# An antibody Fv against cytochrome c oxidase subunit 2

The Fv covers a patch of strands and adjoining loops on cytochrome c oxidase subunit 2, where acidic side chains lie among histidines, lysines and small hydrophobic residues. No experimental data stand behind the structures or binding outcomes described here; both are predictions.

Target: MKSRKWSAACGLAVIFLFANTTSSRAQDPEPKVIEIHAKKFAYEPAEITLHKGETYKLHLTSDDSPHSLRINALNLNAKMKAGEFNDVLLTPDQVGDFKADCGVYCGAGHKTMSMTVHVIQ

Starting design: VH: EVQLVESGPALVKPTQTLTLTCSFSGFSLGESFTRISWIRQPPGKALEWLALIRTFAGDSYITYSSSLKTRLTISKDTSKSQVVLTMTNMDPVDTATYYCARISGLQDPRKRRFDLWGRGTLVTVSS VL: QPVLTQPPSASGTPGQRVTISCSGSSSYIGYFGVSWYQQVPGTAPKLLIYGNNERPSGVPDRFSGSKSATSASLAISGLQSEDEADYYCAAADSSSSNKMVFGGGTKLTVL

Predicted structure:
């Protein structure tokens, strides 16, 4: 009858693993979240300010029909749909003022639909 | 100077419709992500969120509590700086203090909070 | 079933540290921030903590907040007799940023 194997070896292995985690901790906060709504024919907020090199989670939705948030200079074209959120990450790589617009035809005011994106240091 | 004030009847009979008005000053409902919400509290009981209204480019967008949505209507009157709540088919269990409150937290939804409260108005539903 | 669960009561003596928990699903606690409210009987609620751990101007630093994946905590250090009140947590539904919900409340007694 073999019924006694109590291995107490778990404690020693854990100590060595903690030595490897020091190099990445400074860069691991959850990204800041920015909620953005679209409707015919506007975005809310009408402008945002971002820092170059910082990662943001854009939390995107529509209050009416399908739209998109398109920022060509920052290589973004993300869908915005009613009744759900689309989460996309954005890390701006250029300082400047950029226009976001709608990349999905949404009606007569489509061409005037814009949001201003300020990227600063 | 920034404030909310609730007004409405102190006494309502069962089956009647309650109309409450939230008058606000010192801010605009048109500010991005600013919202007015209604909350109630039966005597000695917990806070219960009822509804909110927000404005986006002149249009109103409204959310109701799931359990009460068939009885609630919320609207705004921009010219009077007022938000109005209507609740149909009142019952003695609806006896509560009714609050209006402002939600702030413009861009980051994680920072949204009820940062301004009215004093509340007690509504008694008597049989 | 309440969406956010708080203990119905808590107590402590002056000078002690007391914590009040708020637990719920990750759709409420895990994504959007938790806020905390103090209600002295007969008065409207007052904001104490928002964004899990931020204090508005005028709230003493002995009030603090923290969060895990499915739980948030309000801590009151250096407990004082005027802290005797009801305490509520609140959060938004991550599936709809417009819906708000309150916890059931905790009555804090200072012994």
């Amino acid at each position: 009858m073999k019924s006694r194997k109590w291995s107490a070896a778990c404690g020693l292995a854990v100590i060595f693993l903690f030595a490897n985690t020091t190099s990445s901790r400074a860069q691991d906060p959850e990204p800041k979240v920015i909620e953005i709504h679209a409707k015919k024919f506007a975005y809310e907020p009408a402008e945002i300010t971002l820092h170059k090199g910082e990662t943001y989670k854009l939390h995107l939705t529509s209050d009416d029909s399908p739209h998109s948030l398109r920022i060509n200079a920052l290589n973004l074209n993300a869908k915005m749909k009613a009744g759900e959120f689309n989460d996309v990450l954005l890390t701006p790589d250029q300082v400047g003022d950029f226009k976001a617009d709608c990349g999905v035809y949404c009606g007569a005011g489509h061409k005037t639909m814009s949001m201003t994106v300020h990227v600063i240091q | 100077e920034v404030q909310l004030v609730e007004s409405g009847p102190a006494l309502v009979k069962p089956t009647q419709t309650l109309t409450l008005t939230c008058s606000f000053s010192g801010f605009s409902l048109g500010e991005s992500f600013t919202r007015i919400s209604w909350i109630r509290q039966p005597p000695g009981k917990a806070l219960e969120w009822l509804a909110l209204i927000r404005t986006f480019a002149g249009d109103s967008y409204i959310t109701y509590s799931s359990s009460l949505k068939t009885r609630l209507t919320i609207s705004k009157d921009t010219s009077k700086s007022q938000v109005v709540l209507t609740m149909t088919n009142m019952d003695p269990v609806d006896t509560a203090t009714y609050y209006c409150a402002r939600i702030s937290g413009l861009q980051d939804p994680r920072k949204r909070r009820f940062d301004l409260w009215g004093r509340g108005t007690l509504v008694t539903v008597s049989s | 079933q309440p969406v956010l669960t708080q203990p119905p009561s808590a107590s402590g003596t002056p000078g002690q540290r007391v914590t009040i928990s708020c637990s719920g699903s990750s759709s409420y606690i895990g994504y959007f921030g938790v806020s905390w409210y103090q209600q002295v009987p007969g008065t409207a609620p007052k904001l104490l903590i928002y964004g899990n751990n931020e204090r508005p101007s005028g709230v003493p630093d002995r009030f603090s907040g923290s969060k895990s994946a499915t739980s948030a905590s309000l801590a009151i250090s250096g407990l004082q007799s005027e802290d005797e009140a009801d305490y509520y947590c609140a959060a938004a539904d991550s599936s709809s940023s417009n819906k708000m919900v309150f916890g059931g409340g905790t009555k804090l007694t200072v012994l």

Numbering is sequential along each chain. Binder residues carry VH or VL, and unprefixed residues belong to the target. Each variant is built on and compared with the reference, the best design so far.

## The heavy-chain loops and CDR-L1

VH D108→S changes a CDR-H3 residue that only grazes V33. Predicted binding deteriorates sharply versus the starting reference. The variant cannot be placed reliably on the target, and so slight a contact does not explain the loss. The aspartate may help shape its loop.

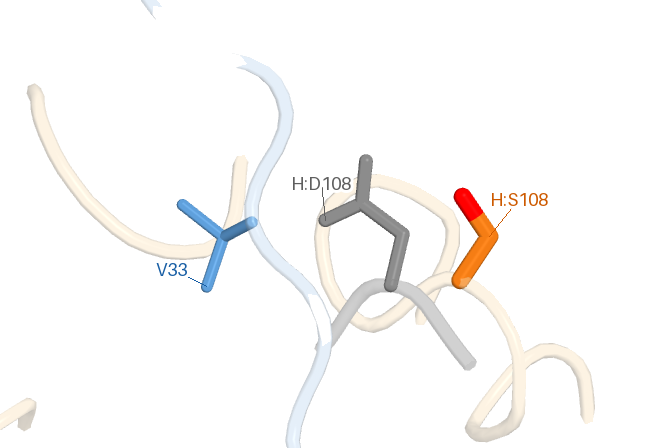
VH D108→S beside V33, with the old side chain gray, the new one orange and target residues blue. Dashes in these pictures mark polar contacts in a single prediction; the text follows the consensus of the predictions, so the two can differ.

VH F33→Y, VH T55→R and VH F56→Y come together. VH F33 rests on E35, H37, E44 and P45, while VH T55 brushes E44. VH F56 covers H37, A38, K39, A42, Y43 and E44, with a backbone hydrogen bond to K39. This variant's affinity is estimated to be far lower than the reference's. No dependable pose emerges; the added hydroxyls or the long arginine may be hard to accommodate.

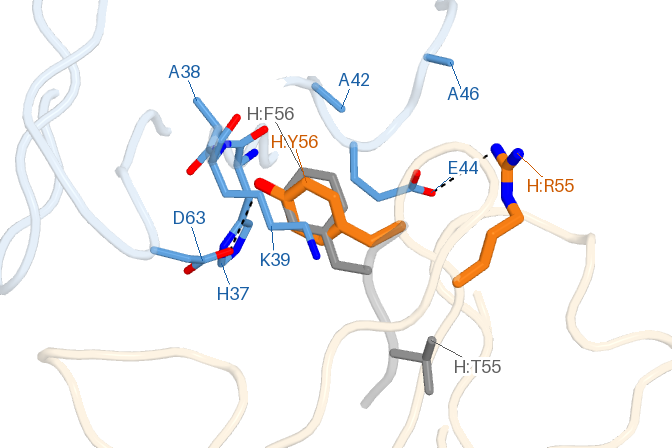
VH F56→Y and VH T55→R near H37, K39, A42 and E44.

VH F33→K, VH Q107→W and VH D108→F replace the ring over E44 and P45, a backbone partner of E35, and the aspartate near V33. Predicted affinity after these edits is greatly reduced. With no reliable pose the cause is unresolved, although this is another failure involving removal of VH D108.

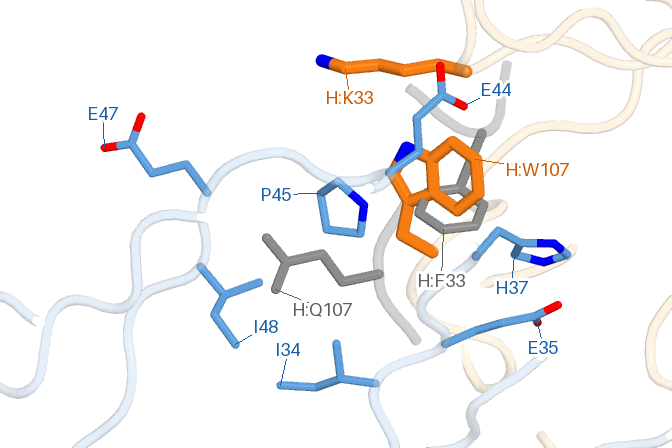
VH Q107→W and VH F33→K with I34, E35, E44, P45 and I48.

VH F56→L, VH Y61→W and VL Y31→F alter three aromatic residues. The first covers the patch around A42, the second lies against K39 and D63, and the third hydrogen-bonds to H59. Modelling suggests that the combination loosens binding severely. The pose is uncertain, but reshaping two CDR-H2 residues that share K39 could spoil their fit.

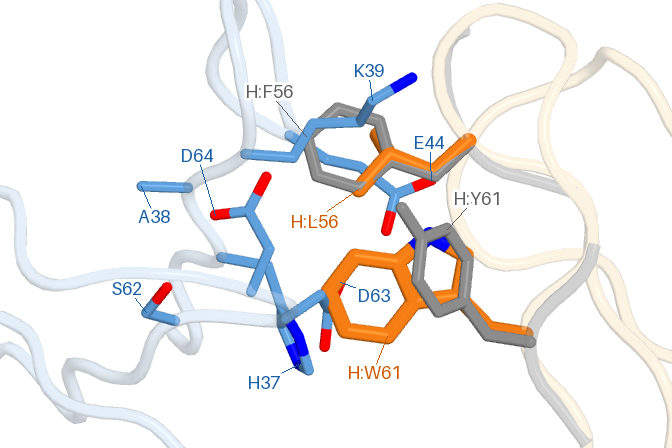
VH F56→L and VH Y61→W near H37, K39 and D63, with the variant laid onto the earlier design's pose.

VL F32→I removes a CDR-L1 ring that scarcely reaches H59. Predicted binding improves, and the variant becomes the reference. Isoleucine makes no lasting target contact, and VH R54 stops packing against H37, so the contacts do not explain the gain.

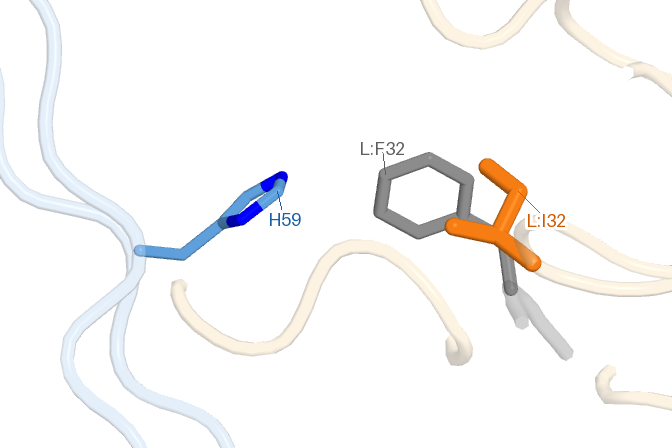
VL F32→I beside H59.

VH F33→M and VH P109→A accompany the reversion VL I32→F. Beforehand, VH F33 spans E35, H37, E44 and P45, VH P109 rests on V33, and VL I32 has no regular partner. The variant's affinity is estimated to be higher than the reference's, and all three edits carry forward.

Methionine keeps the contacts with E44 and P45, and the restored phenylalanine meets H59. Alanine still touches V33 and adds a backbone-to-backbone hydrogen bond to it, plausibly because it has the amide hydrogen that proline lacks. Elsewhere, VH R54 regains its packing against H37, VH F56 regains its bond to K39, and VH D108 reaches K32. No single edit can take the credit.

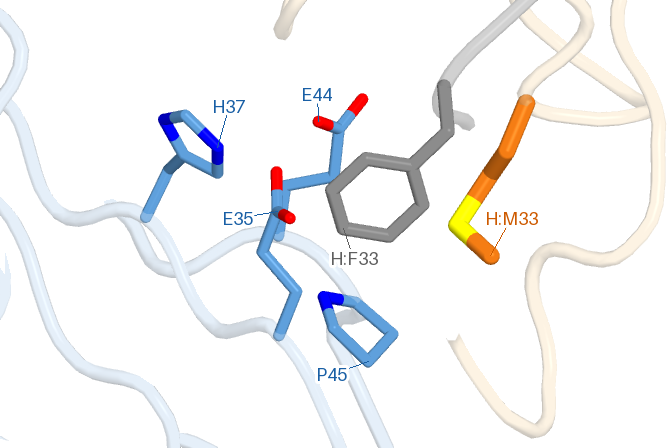
VH F33→M among E35, H37, E44 and P45.

## The V33 strand, the acidic residues and CDR-L3

VH A57→K and VL S97→D change residues that skim K39 and F85, respectively, while VH A109→V enlarges the partner of V33. Computed affinity after these edits is reduced. Lysine now lies against K39 and A42, and valine keeps the backbone bond while reaching E35. Added contact need not help: the lysine approaches a like charge, and branched valine may crowd the strand.

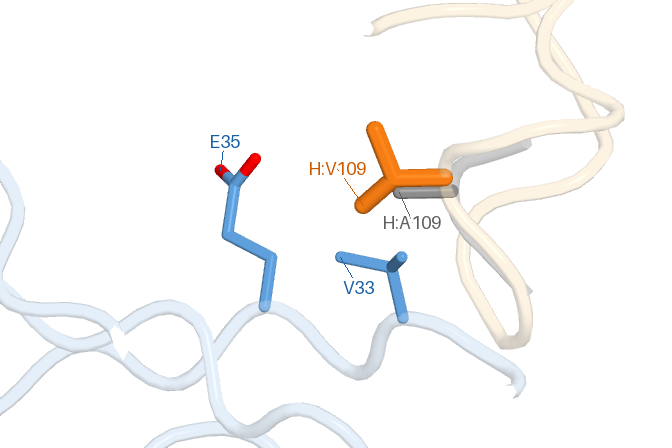
VH A109→V beside V33 and E35.

VH R112→I replaces a salt-bridge partner of E35. With it come VL S94→D, at the fringe of H59 and F85, and VL S97→Q, near F85. The modelled complex suggests much looser binding than the reference's. Isoleucine and glutamine hold no persistent contacts, and aspartate only brushes F85. Losing the salt bridge is a likely cause, though it is not tested alone.

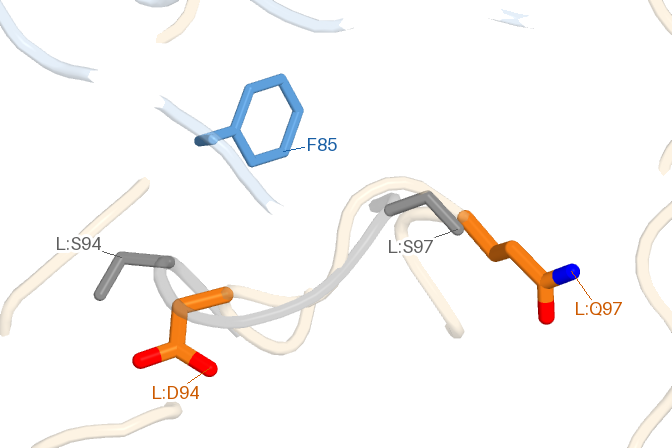
VL S94→D and VL S97→Q near F85.

VH R35→K, VH R54→I and VL S96→Y follow. VH R35 pairs with E35, and VL S96 grazes F85. VH R54 bridges E44 and D63 while packing and hydrogen-bonding with H37. Predicted binding deteriorates steeply, and no pose is trustworthy. Isoleucine cannot supply arginine's polar interactions, and lysine offers fewer hydrogen-bonding directions, so the charged network probably suffers.

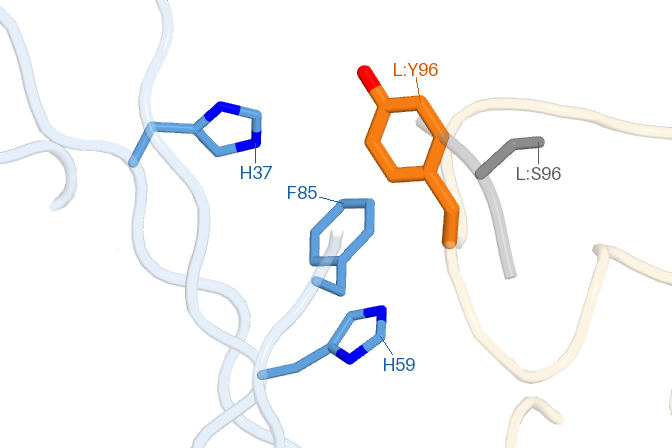
VL S96→Y near H37, H59 and F85, with the variant laid onto the earlier design's pose.

VH A109→F alone changes the residue that packs and pairs backbones with V33. The variant's affinity is estimated to be far below the reference's. Both interactions persist, leaving the drop unexplained by contacts. Together with the valine variant, it suggests limited tolerance for bulk here.

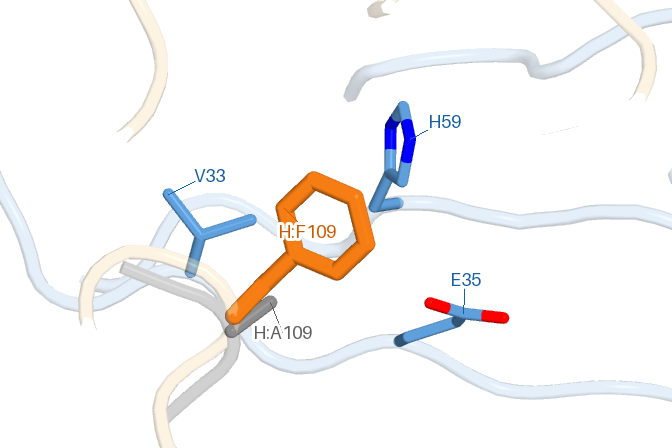
VH A109→F with V33, E35 and H59.

VH R54→N shortens the partner of H37, E44 and D63, while VL S96→F and VL S97→P replace serines bordering F85. Predicted affinity after these edits is much reduced. In a shifted pose, asparagine merely brushes E44, VH M33 leaves E44, and VH F56 leaves H37 and A38. The new phenylalanine finds G83, and the proline meets E35, H37 and T61. These gains apparently cannot replace the arginine's network.

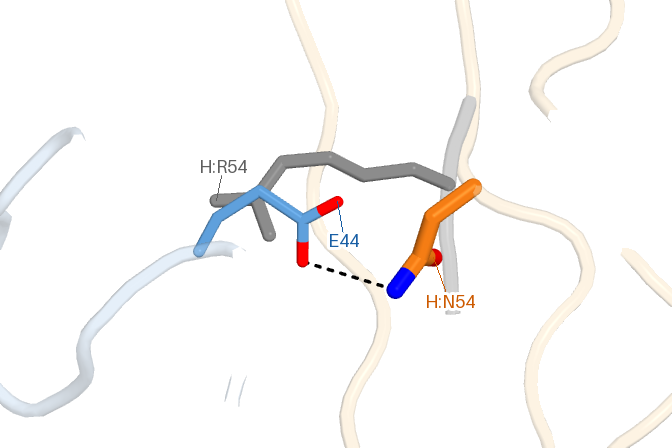
VH R54→N near E44, with the old binder laid onto the new pose.

VH R110→S trims a side chain that lies along P31, K32 and V33 and hydrogen-bonds to the E30 backbone. The modelled complex suggests that this loosens binding. Serine retains only a glancing contact with V33, although VH M33 gains E35 and VH Q107 gains I48. Arginine's reach probably matters for holding this target loop.

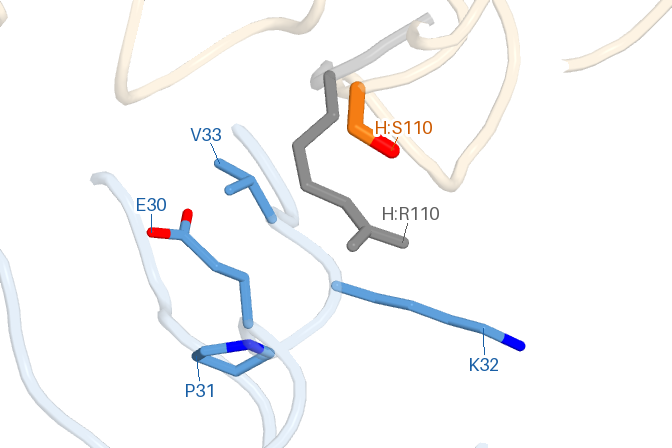
VH R110→S beside E30, P31, K32 and V33.

## The surfaces around H59, A42 and E35

VL S94→R lengthens a residue in marginal contact with H59 and F85. Predicted binding holds about steady, and the reference stays. Arginine only skims H59, suggesting that its charge remains largely in solvent.

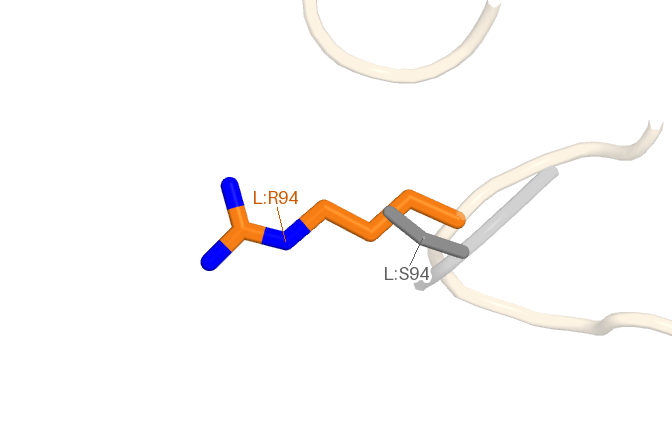
VL S94→R, with no target residue close enough to be drawn.

VH F56→M replaces the ring covering H37, A38, K39, A42, Y43 and E44. The variant's affinity is estimated to be lower than the reference's. Methionine touches the same residues but lacks the backbone bond to K39. VH R110 also loses P31, and VL N98 loses a hydrogen bond to E35. A flexible chain may fill this patch less well than a flat, rigid ring.

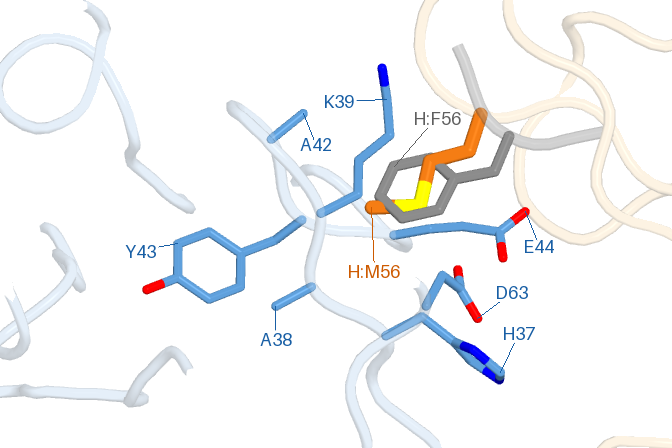
VH F56→M among H37, A38, K39, A42, Y43 and E44.

VL Y31→T changes a tyrosine that lies against K57 and H59 and hydrogen-bonds to H59 and D87. Expected affinity after this edit is essentially unchanged, and the reference is kept. Threonine just brushes K57. The tyrosine's bonds may contribute little because water can satisfy the same groups.

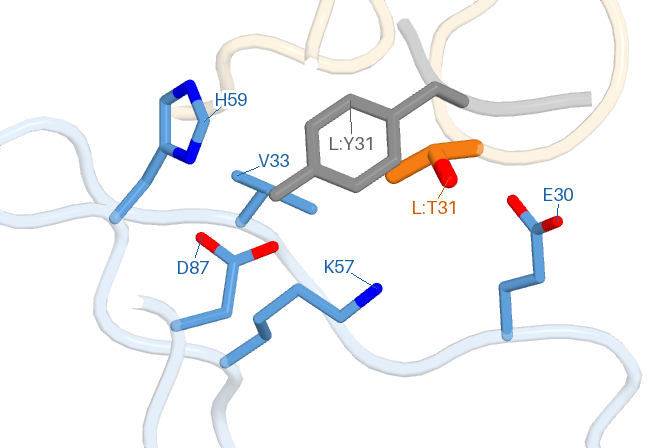
VL Y31→T near K57, H59 and D87.

VH F56→G removes the side chain over the A42 patch. The modelled complex suggests far looser binding. Glycine has no stable contact, the pose moves, VH M33 loses E44, and VH R54 loses H37. New contacts from VH R35 and VH R54 to E44, and from VH S60 to K39, do not compensate. The ring therefore appears to help position its neighbours.

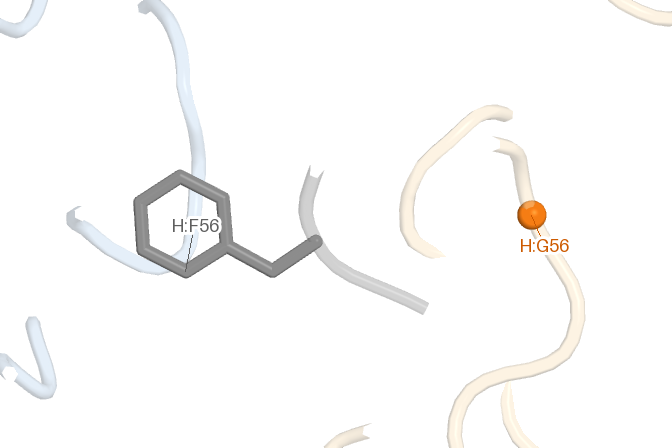
VH F56→G, with the old binder laid onto the new pose and no target residue close enough to be drawn.

VH G105→Y adds a ring at a CDR-H3 position with no consistent target contact. Predicted binding improves, and the variant becomes the reference. Tyrosine itself only grazes E35, but VH R35 switches its salt bridge from E35 to E44, VH Q107 meets I48, and VL S94 gains a backbone hydrogen bond with H59. The contacts of VH R110 with P31 and VL N98 with E35 disappear. The benefit seems indirect, perhaps from a stiffer or better-supported loop.

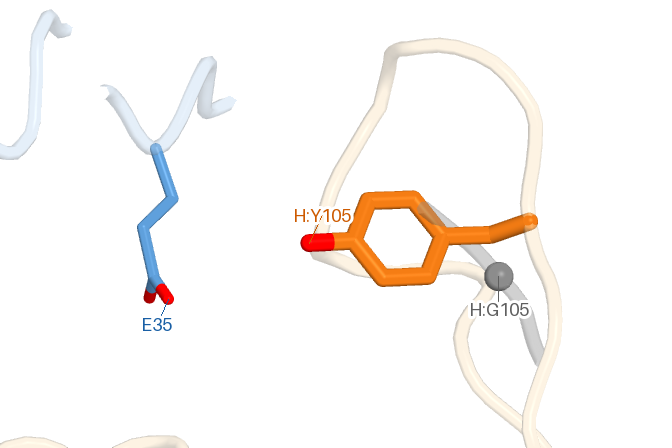
VH G105→Y beside E35.

## The interface as a whole

The best design carries VH F33→M, VH G105→Y and VH P109→A with the original VL, and is predicted to bind far better than the start.

Final design: VH: EVQLVESGPALVKPTQTLTLTCSFSGFSLGESMTRISWIRQPPGKALEWLALIRTFAGDSYITYSSSLKTRLTISKDTSKSQVVLTMTNMDPVDTATYYCARISYLQDARKRRFDLWGRGTLVTVSS VL: QPVLTQPPSASGTPGQRVTISCSGSSSYIGYFGVSWYQQVPGTAPKLLIYGNNERPSGVPDRFSGSKSATSASLAISGLQSEDEADYYCAAADSSSSNKMVFGGGTKLTVL

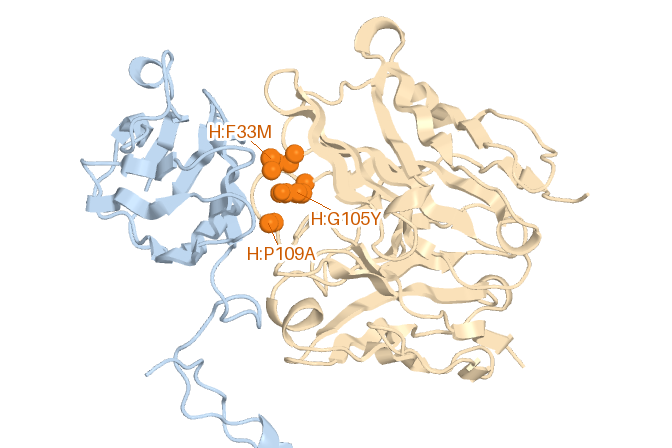
The final complex, with the target pale blue, the binder pale orange and side chains that differ from the start as orange spheres.

The predictions favor arginines facing the target's acidic residues: VH R54 at E44 and D63, VH R112 at E35, and VH R35 at either glutamate, although each is changed only alongside other edits. Single edits support phenylalanine at VH 56 over the A42 patch, aspartate at VH 108, and a long arginine at VH 110 reaching the E30 loop.

They also favor a small residue with a free backbone amide at VH 109 and tyrosine at VH 105, and they accommodate methionine at VH 33 against E44 and P45. VL 31 and VL 94 appear more tolerant. The changes to avoid, on these predictions, are adding bulk beside V33 at VH 109, removing the ring at VH 56, and trading the heavy chain's charged contacts for peripheral packing.